Side-chain changes in a minibinder against the TRIM35 B30.2/SPRY domain

The surface covered by the binder lies on the B30.2/SPRY domain of the rat E3 ubiquitin-protein ligase TRIM35. It consists mostly of loops, with a few strand and helix residues, and mixes aromatic, polar and charged side chains. The binder is a 64-residue helical protein that faces it chiefly with its second and third helices. All structures and outcomes here are predictions from models, and none has been checked by experiment.

Target sequence: LESLQYRVWKKMLGSVESVPFSLDPNTAAGWLKVADDLTSVINHGYRVQVENPERFSSAPCLLGSQVFSKGSHSWEVDVGGLPSWRVGVVRVQAHAQAQAQADVGGEGHSHSCYHDTRSGFWYLCRTQGVDGDHCMTSDTATAPLVQAMPRRLRVELECEEGELSFYDSERHCHLYTFHAHFGEVRPYFYLGASRGDGPPEPLRICHLRVSI

Starting binder sequence: MVSKEELRELLKEMRELAKDVPNEFAEEVLDQFERAIEKGAKGRSPEELEQAMKQYLRILKRRR

Folding the sequences together gives this model.
């Protein structure tokens, strides 16, 4: 059931337009093609890319351009055509550390990089090939959510309060809230490849409309 | 000219290496390469696909 607080808050947001960030192609792994206007991305299959310190190398991930460390921020993401996706935030230091370790090829330590809350990744996701119509979180202790798989997410970050909340924008219901000390974070996205023969489905960053 | 069989052999090598390197993404990535080999890689030549696979293989080797 939708909470009364969400319904009131959502109504107020309909009066404000916000464009908090663009997608950052410098972070985009070799599967991903970011549109010229930096608001959408497709997975068109892994291709050779020029490596750089910020580019994800092992998975089809990318980041948003803005670092958030204070205040309240919100954005919406259209994931409705994707069979596999993640949407959330990542701690800036965690991303930088994982990239540095991958570049050096270190020995004697775990070489795998798991994108979970322990590693500074907070997200909701749809996992390709998993039965059921419910999404998961990056917290391995959390059961699948009880709400139906969303097609369009609203994400709300309260930096000082340490809350990252997800809502189904179409059904107007709360999905999940992480409570954590986030520090400095960037928006984080993953989009898996389509298994079908049709054109790749995009992930899109959506704008809010202001009717003032 | 790179054949499908050569790409399949490269994929076998990648799958064997992935068994020794924990990586939550490797299985899906390798499945995607397999689909590209078998269905054809839209907008890529077999040689371009081979180079992409070799780049990912280097990434797997660095994580050993």
């Amino acid at each position: 059931l939708e909470s009364l607080q969400y319904r009131v808050w959502k109504k107020m947001l309909g009066s404000v337009e916000s464009v908090p960030f663009s997608l950052d192609p410098n972070t985009a792994a070799g599967w991903l093609k970011v549109a010229d206007d930096l608001t959408s991305v497709i997975n068109h299959g892994y291709r050779v890319q020029v490596e750089n310190p910020e580019r994800f190398s092992s998975a089809p991930c990318l980041l948003g351009s803005q670092v958030f460390s204070k205040g309240s921020h919100s954005w919406e993401v259209d994931v409705g055509g994707l069979p596999s996706w993640r949407v959330g935030v990542v701690r800036v230091q965690a991303h930088a550390q994982a990239q540095a370790q991958a570049d050096v090829g270190g020995e004697g330590h775990s070489h795998s990089c798991y994108h979970d809350t322990r590693s500074g990744f907070w997200y909701l996701c749809r996992t390709q090939g998993v039965d059921g119509d419910h999404c998961m979180t990056s917290d391995t202790a959390t059961a699948p959510l009880v709400q139906a798989m969303p097609r369009r997410l609203r994400v709300e970050l309260e930096c000082e309060e340490g809350e990252l909340s997800f809502y189904d924008s179409e059904r107007h219901c709360h999905l999940y809230t992480f409570h954590a000390h986030f520090g400095e974070v960037r928006p984080y996205f993953y989009l898996g490849a389509s298994r079908g023969d049709g054109p790749p489905e995009p992930l899109r960053i959506c704008h809010l409309r202001v009717s003032i | 000219m790179v054949s499908k069989e050569e790409l399949r052999e490269l994929l076998k090598e990648m799958r064997e290496l992935a068994k020794d390197v924990p990586n939550e993404f490797a299985e899906e990535v390798l499945d995607q390469f397999e689909r590209a080999i078998e269905k054809g890689a839209k907008g890529r030549s077999p040689e371009e696909l081979e180079q992409a696979m070799k780049q990912y293989l280097r990434i797997l080797k660095r994580r050993r």

Each mutant is built on, and compared with, the current lead, which is at first the starting binder.

The modelled interface of the A52V mutant is likely far worse than that of the current lead. A52, in helix 3, rests against target Y46 and R47, whereas the valine mutant cannot be placed on the target with confidence. The helix probably lies too close to this loop to admit a branched side chain. Alanine stays.

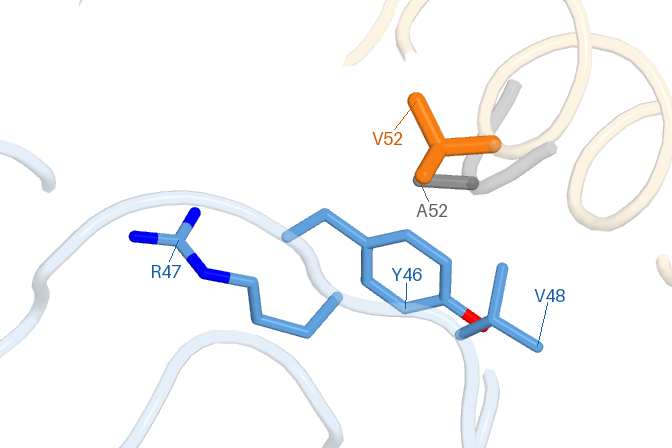
A52V beside target Y46, R47 and V48, with the old side chain gray, the new one orange and target residues blue. Throughout, dashed lines are the polar contacts of just the one model drawn; the text counts only contacts that most of the models share.

If M14I is introduced, predicted binding improves greatly. Neither residue at this helix 1 position makes a lasting contact with the target. Elsewhere, binder N23 gains a hydrogen bond to the target S58 backbone and binder D31 a salt bridge to target R195, while binder K39 loses its salt bridge to target D197 and binder Y56 its packing on S58. The effect is presumably indirect, perhaps through packing among the binder's helices. This mutant becomes the current lead.

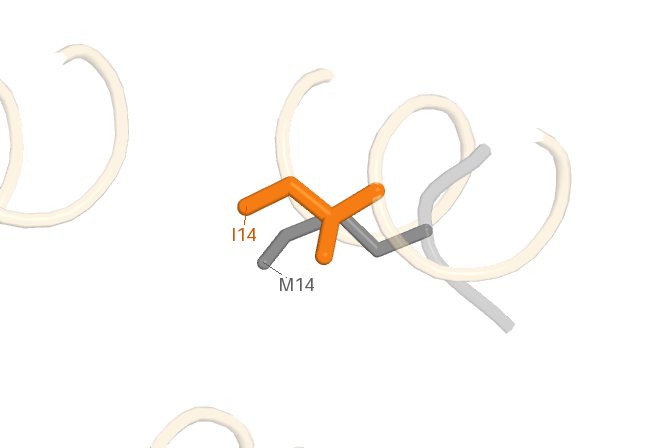
M14I, with no target residue near enough to be drawn.

The computed affinity of the N23D mutant comes out far behind that of the current lead. The loop residue N23 hydrogen-bonds to the target S58 backbone, but aspartate only grazes that serine. An amide can donate a hydrogen bond and a carboxylate cannot, which may matter in this setting. The change is set aside.

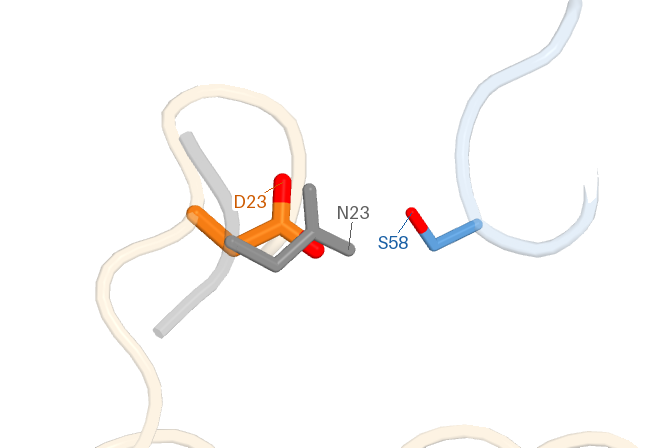
N23D beside target S58.

V29N+R44Q appears beneficial to predicted binding. In helix 2, N29 keeps the valine's packing on target W31 and adds a hydrogen bond to the target S58 backbone. At binder loop position 44, glutamine preserves the hydrogen bond to the target Y46 backbone and the packing on target R47, but replaces two neighbouring positive charges with a hydrogen bond to R47. The binder K42 backbone also bonds to R47, while K42 releases the target D197 backbone. Both changes make chemical sense, though neither can be credited alone, and both are carried forward.

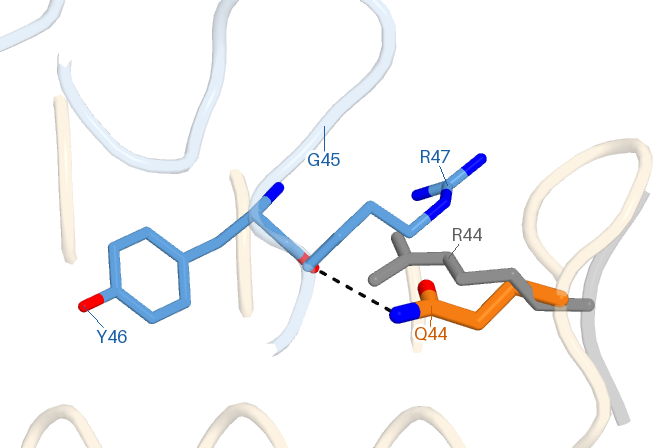
R44Q beside target G45, Y46 and R47.

With F25L+R64H, the modelled binder holds the target about as firmly as before. F25, in helix 2, lies against target A59, R86, H115 and Y190, whereas leucine packs on target W31 instead. The terminal R64 only brushes target G105, and histidine finds no regular partner. Binder N29 trades its bond to target S58 for contacts with target N43 and P60, and such adjustments may offset the missing ring. The current lead is unchanged.

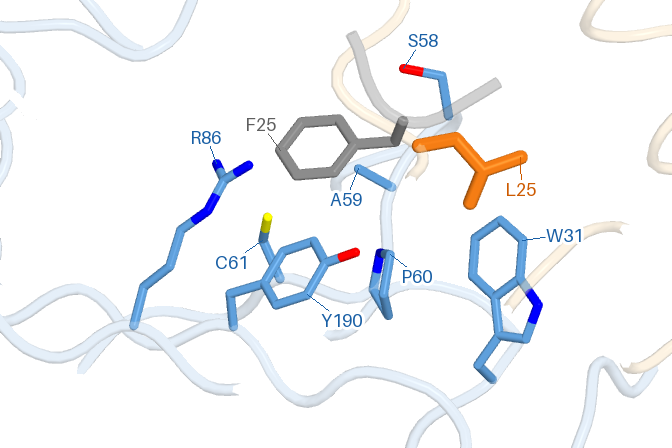
F25L among target W31, S58, A59, P60, C61, R86 and Y190.

For A52Q+R62N, the computed interface is likely much poorer than the current lead's. The mutant has no reliable bound arrangement. One change enlarges the alanine facing target Y46 and R47, and the other removes the helix 3 arginine that forms a salt bridge with target E51. Crowding at position 52 would agree with the valine result, but the lost charge may also contribute. Both are discarded.

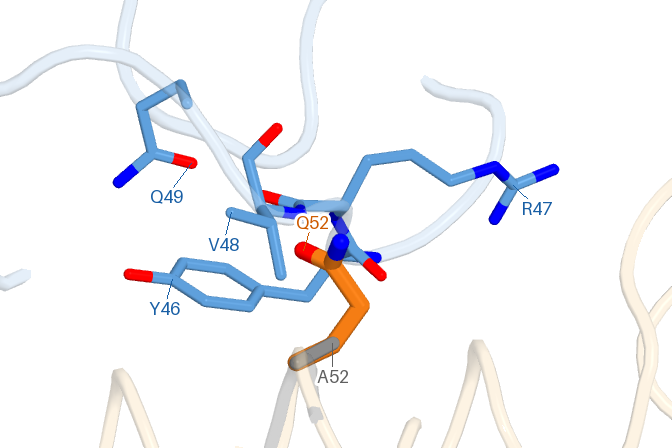
A52Q, overlaid on the earlier design's pose, beside target Y46, R47, V48 and Q49.

If S3T is introduced, binding is expected to stay about the same. Neither serine nor threonine at this N-terminal loop position engages the target, so the added methyl group has little to act on. Serine is retained.

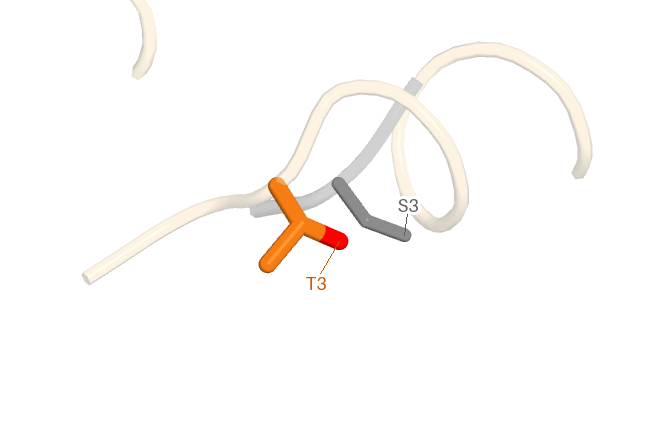
S3T, with no target residue within drawing range.

The predicted affinity of N23D, now made on the lead containing N29 and Q44, comes out ahead. Aspartate exchanges the asparagine's bond to the target S58 backbone for one to the serine side chain. Binder F25 adds packing on target P60, binder Q32 packs on target W31, and binder E28 bonds to the target A193 backbone. The reversal of the earlier result may arise because binder N29 now satisfies the S58 backbone, freeing position 23 to accept a bond from the hydroxyl. D23 joins the current lead.

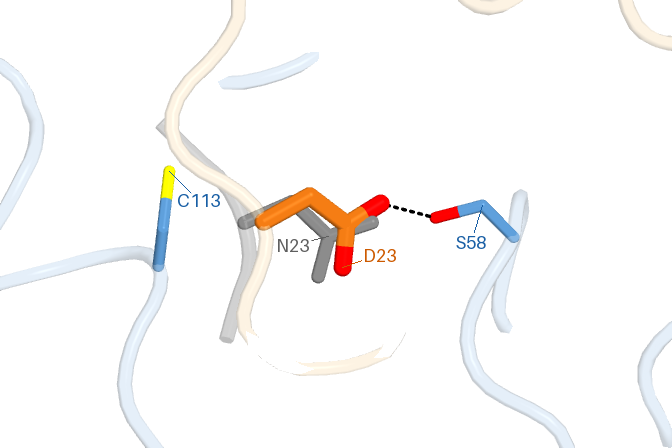
N23D beside target S58 and C113.

Q32F appears highly detrimental to modelled binding. Q32, in helix 2, packs on target W31 and A193 and hydrogen-bonds to target N43. Phenylalanine keeps W31 but otherwise lies against target G45 and Y46, and binder Y56 loses its own contact with W31. The ring seems to sacrifice a polar link while disturbing the existing aromatic packing. Glutamine remains.

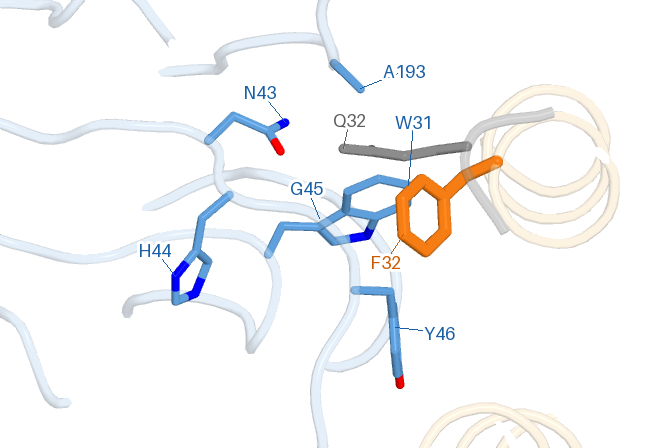
Q32F among target W31, N43, H44, G45, Y46 and A193.

With F33Y, the binder is predicted to hold the target much less firmly. F33, also in helix 2, packs on both target W31 and Y46. Tyrosine keeps only Y46, and binder Q32 also comes away from W31. The added hydroxyl gains no hydrogen bond to the target and probably fits poorly in this close aromatic cluster. The change is rejected.

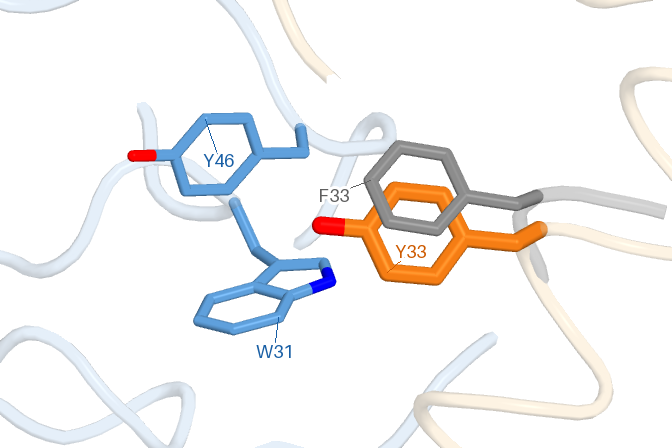
F33Y beside target W31 and Y46.

The modelled interface of K42D+A52I is likely far inferior to that of the current lead. Binder K42 had bonded to target R47 through its backbone, and binder A52 had packed on target Y46 and R47, but the mutant settles into no dependable position. Isoleucine plausibly crowds the loop as valine seems to, although the charge reversal cannot be excluded as a cause. Neither change is kept.

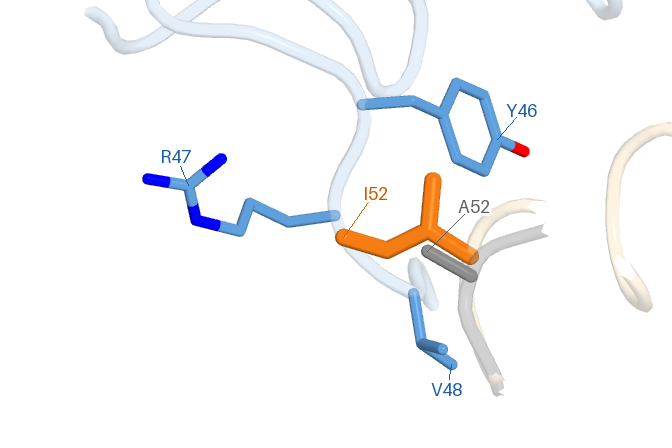
A52I, overlaid on the earlier design's pose, beside target Y46, R47 and V48.

If I14M+R64Q is introduced, predicted binding hardly shifts. Binder position 14 remains out of contact, and the backbone bond from binder R64 to target G106 fades to a light touch. Binder R63 loses contacts with target S58 and A102, while binder Y56 gains a hydrogen bond to S58. Restoring methionine might have been expected to cost more, so either isoleucine matters less in this background or R64Q compensates. The current lead stands.

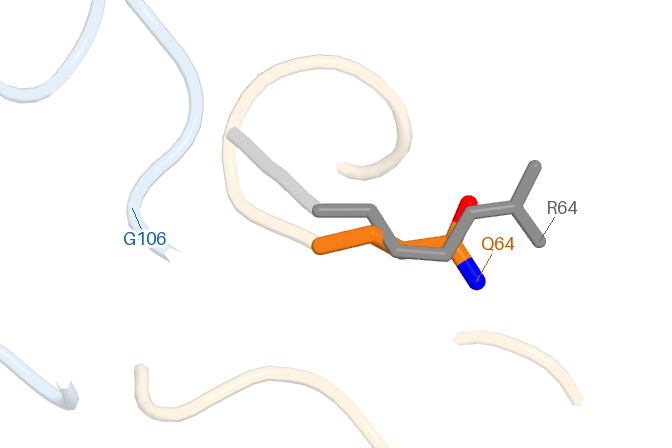
R64Q beside target G106.

The computed affinity of the K12R mutant comes out about even. Both basic residues at this helix 1 position stay clear of the target. Binder P22 loses its packing on target S110, apparently at little cost. Lysine is left in place.

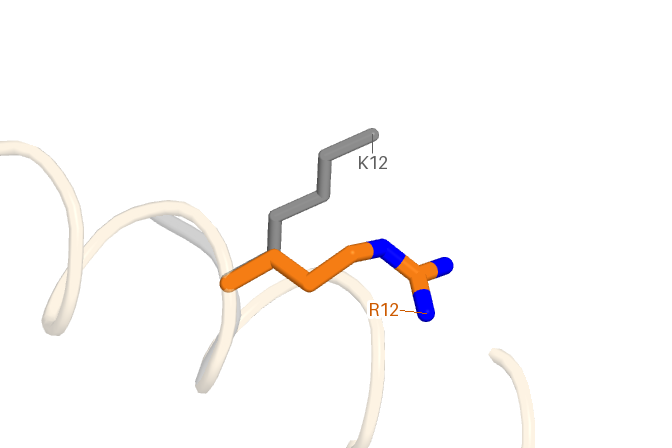
K12R, with no target residue close enough to appear.

Q55R appears inconsequential for predicted binding. In helix 3, both side chains pack on target Y46 and V48 and bond to the target Q49 backbone. Arginine gives up a hydrogen bond to Y46 and forms a salt bridge with target E51, while binder Q32 and F33 lose their packing on target W31. The gains and losses may simply cancel, and the change is not adopted.

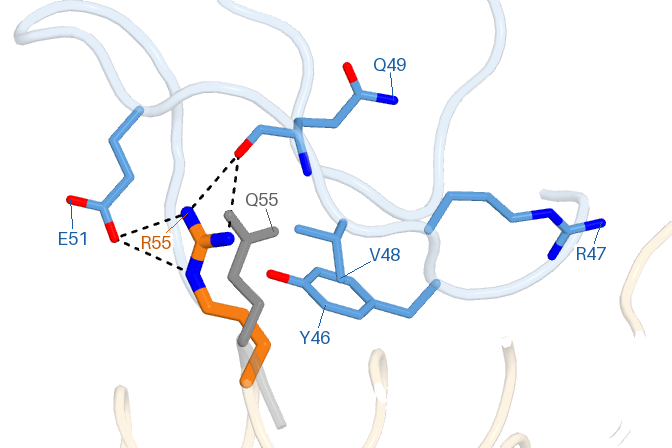
Q55R beside target Y46, R47, V48, Q49 and E51.

With E24D+Q51M, the modelled binder holds the target less firmly. The loop residue E24 forms a salt bridge with target R86, packs on target Y114 and bonds to the target H115 backbone. Aspartate, one carbon shorter, scarcely reaches R86. Binder position 51, in helix 3, only skims target V48 with either side chain. Lost reach at position 24 is thus the likelier explanation, though it is not isolated. Both changes are dropped.

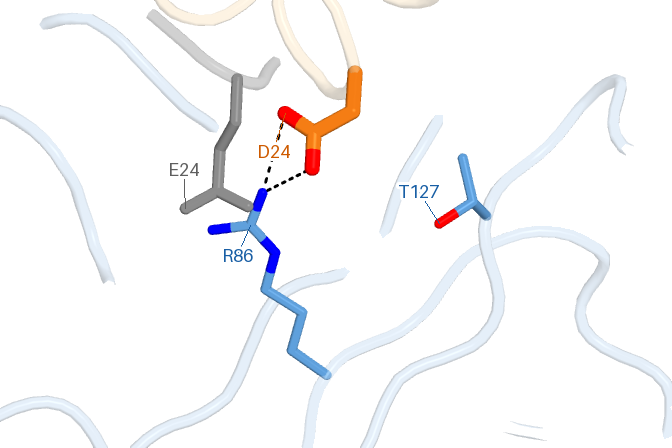
E24D, with the old binder overlaid on the new pose, near target R86 and T127.

For Y56D+R63M, the predicted interface is likely much worse than the current lead's. The binder sits differently on the target. In helix 3, the packing of Y56 on target W31, Y46 and S58 gives way to a hydrogen bond from aspartate to the Y46 backbone. Binder R63 had engaged target S58, A102 and G106, whereas methionine has no persistent contact. Losing either the aromatic surface or the polar anchor could explain the move, and the mutant is not retained.

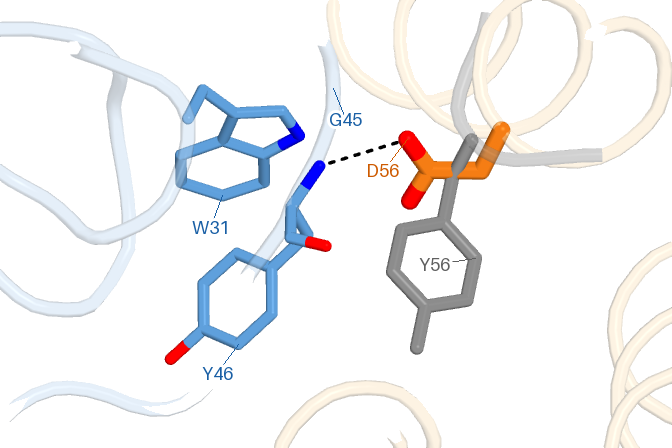
Y56D, with the old binder overlaid on the new pose, near target W31, G45 and Y46.

If R35H+K42V is introduced, binding is predicted to weaken. R35, in helix 2, lies near the similarly charged target R195, and histidine makes no consistent contact. Valine at binder loop position 42 preserves the backbone bond to target R47, and binder P22 again leaves target S110. These contacts do not explain the decline, since removing a repulsion would ordinarily help. Neither change is carried forward.

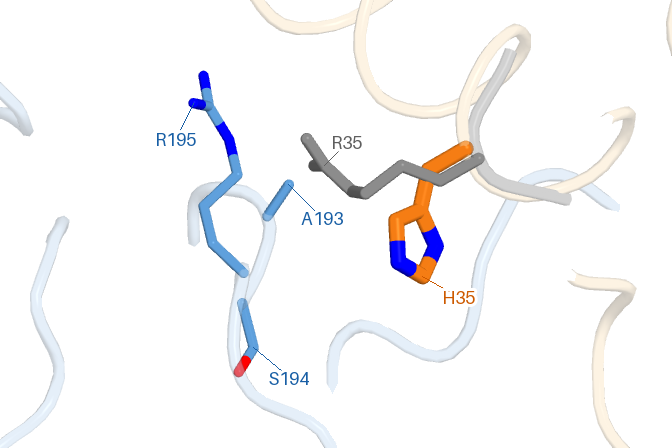
R35H near target A193, S194 and R195.

The best design overall carries M14I+N23D+V29N+R44Q. It is predicted to bind far better than the starting binder, and its interface is modelled with confidence.

Final binder sequence: MVSKEELRELLKEIRELAKDVPDEFAEENLDQFERAIEKGAKGQSPEELEQAMKQYLRILKRRR

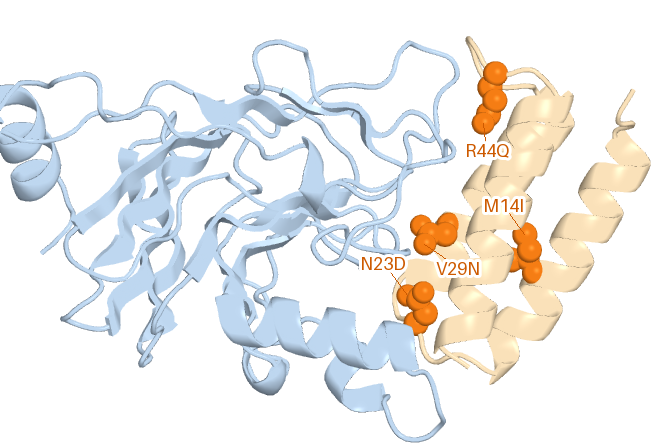
The final complex, with the target pale blue, the binder pale orange and the side chains that differ from the start as orange spheres.

The predictions favor a close fit around target W31 and Y46, with phenylalanine at binder position 33, glutamine at 32 and alanine at 52. Tyrosine at 56 belongs to the same cluster, although it is changed only together with R63. Around target S58 they favor hydrogen-bonding side chains, with aspartate at binder position 23 preferred only once N29 and Q44 are present. The neutral Q44 appears to suit target R47, and the full length of binder E24 appears to suit target R86, both judged from paired changes. Binder F25 packs broadly and I14 helps early on, but each can be replaced in a double mutant without predicted loss.

The predictions disfavor larger residues at binder position 52, a phenylalanine at 32 and an added hydroxyl at 33, and they suggest caution in shortening E24 or replacing Y56 and R63 together. Conservative changes at binder positions 3 and 12 make little difference, and neither adding a salt bridge nor removing a like-charge pair is by itself a dependable route to tighter computed binding.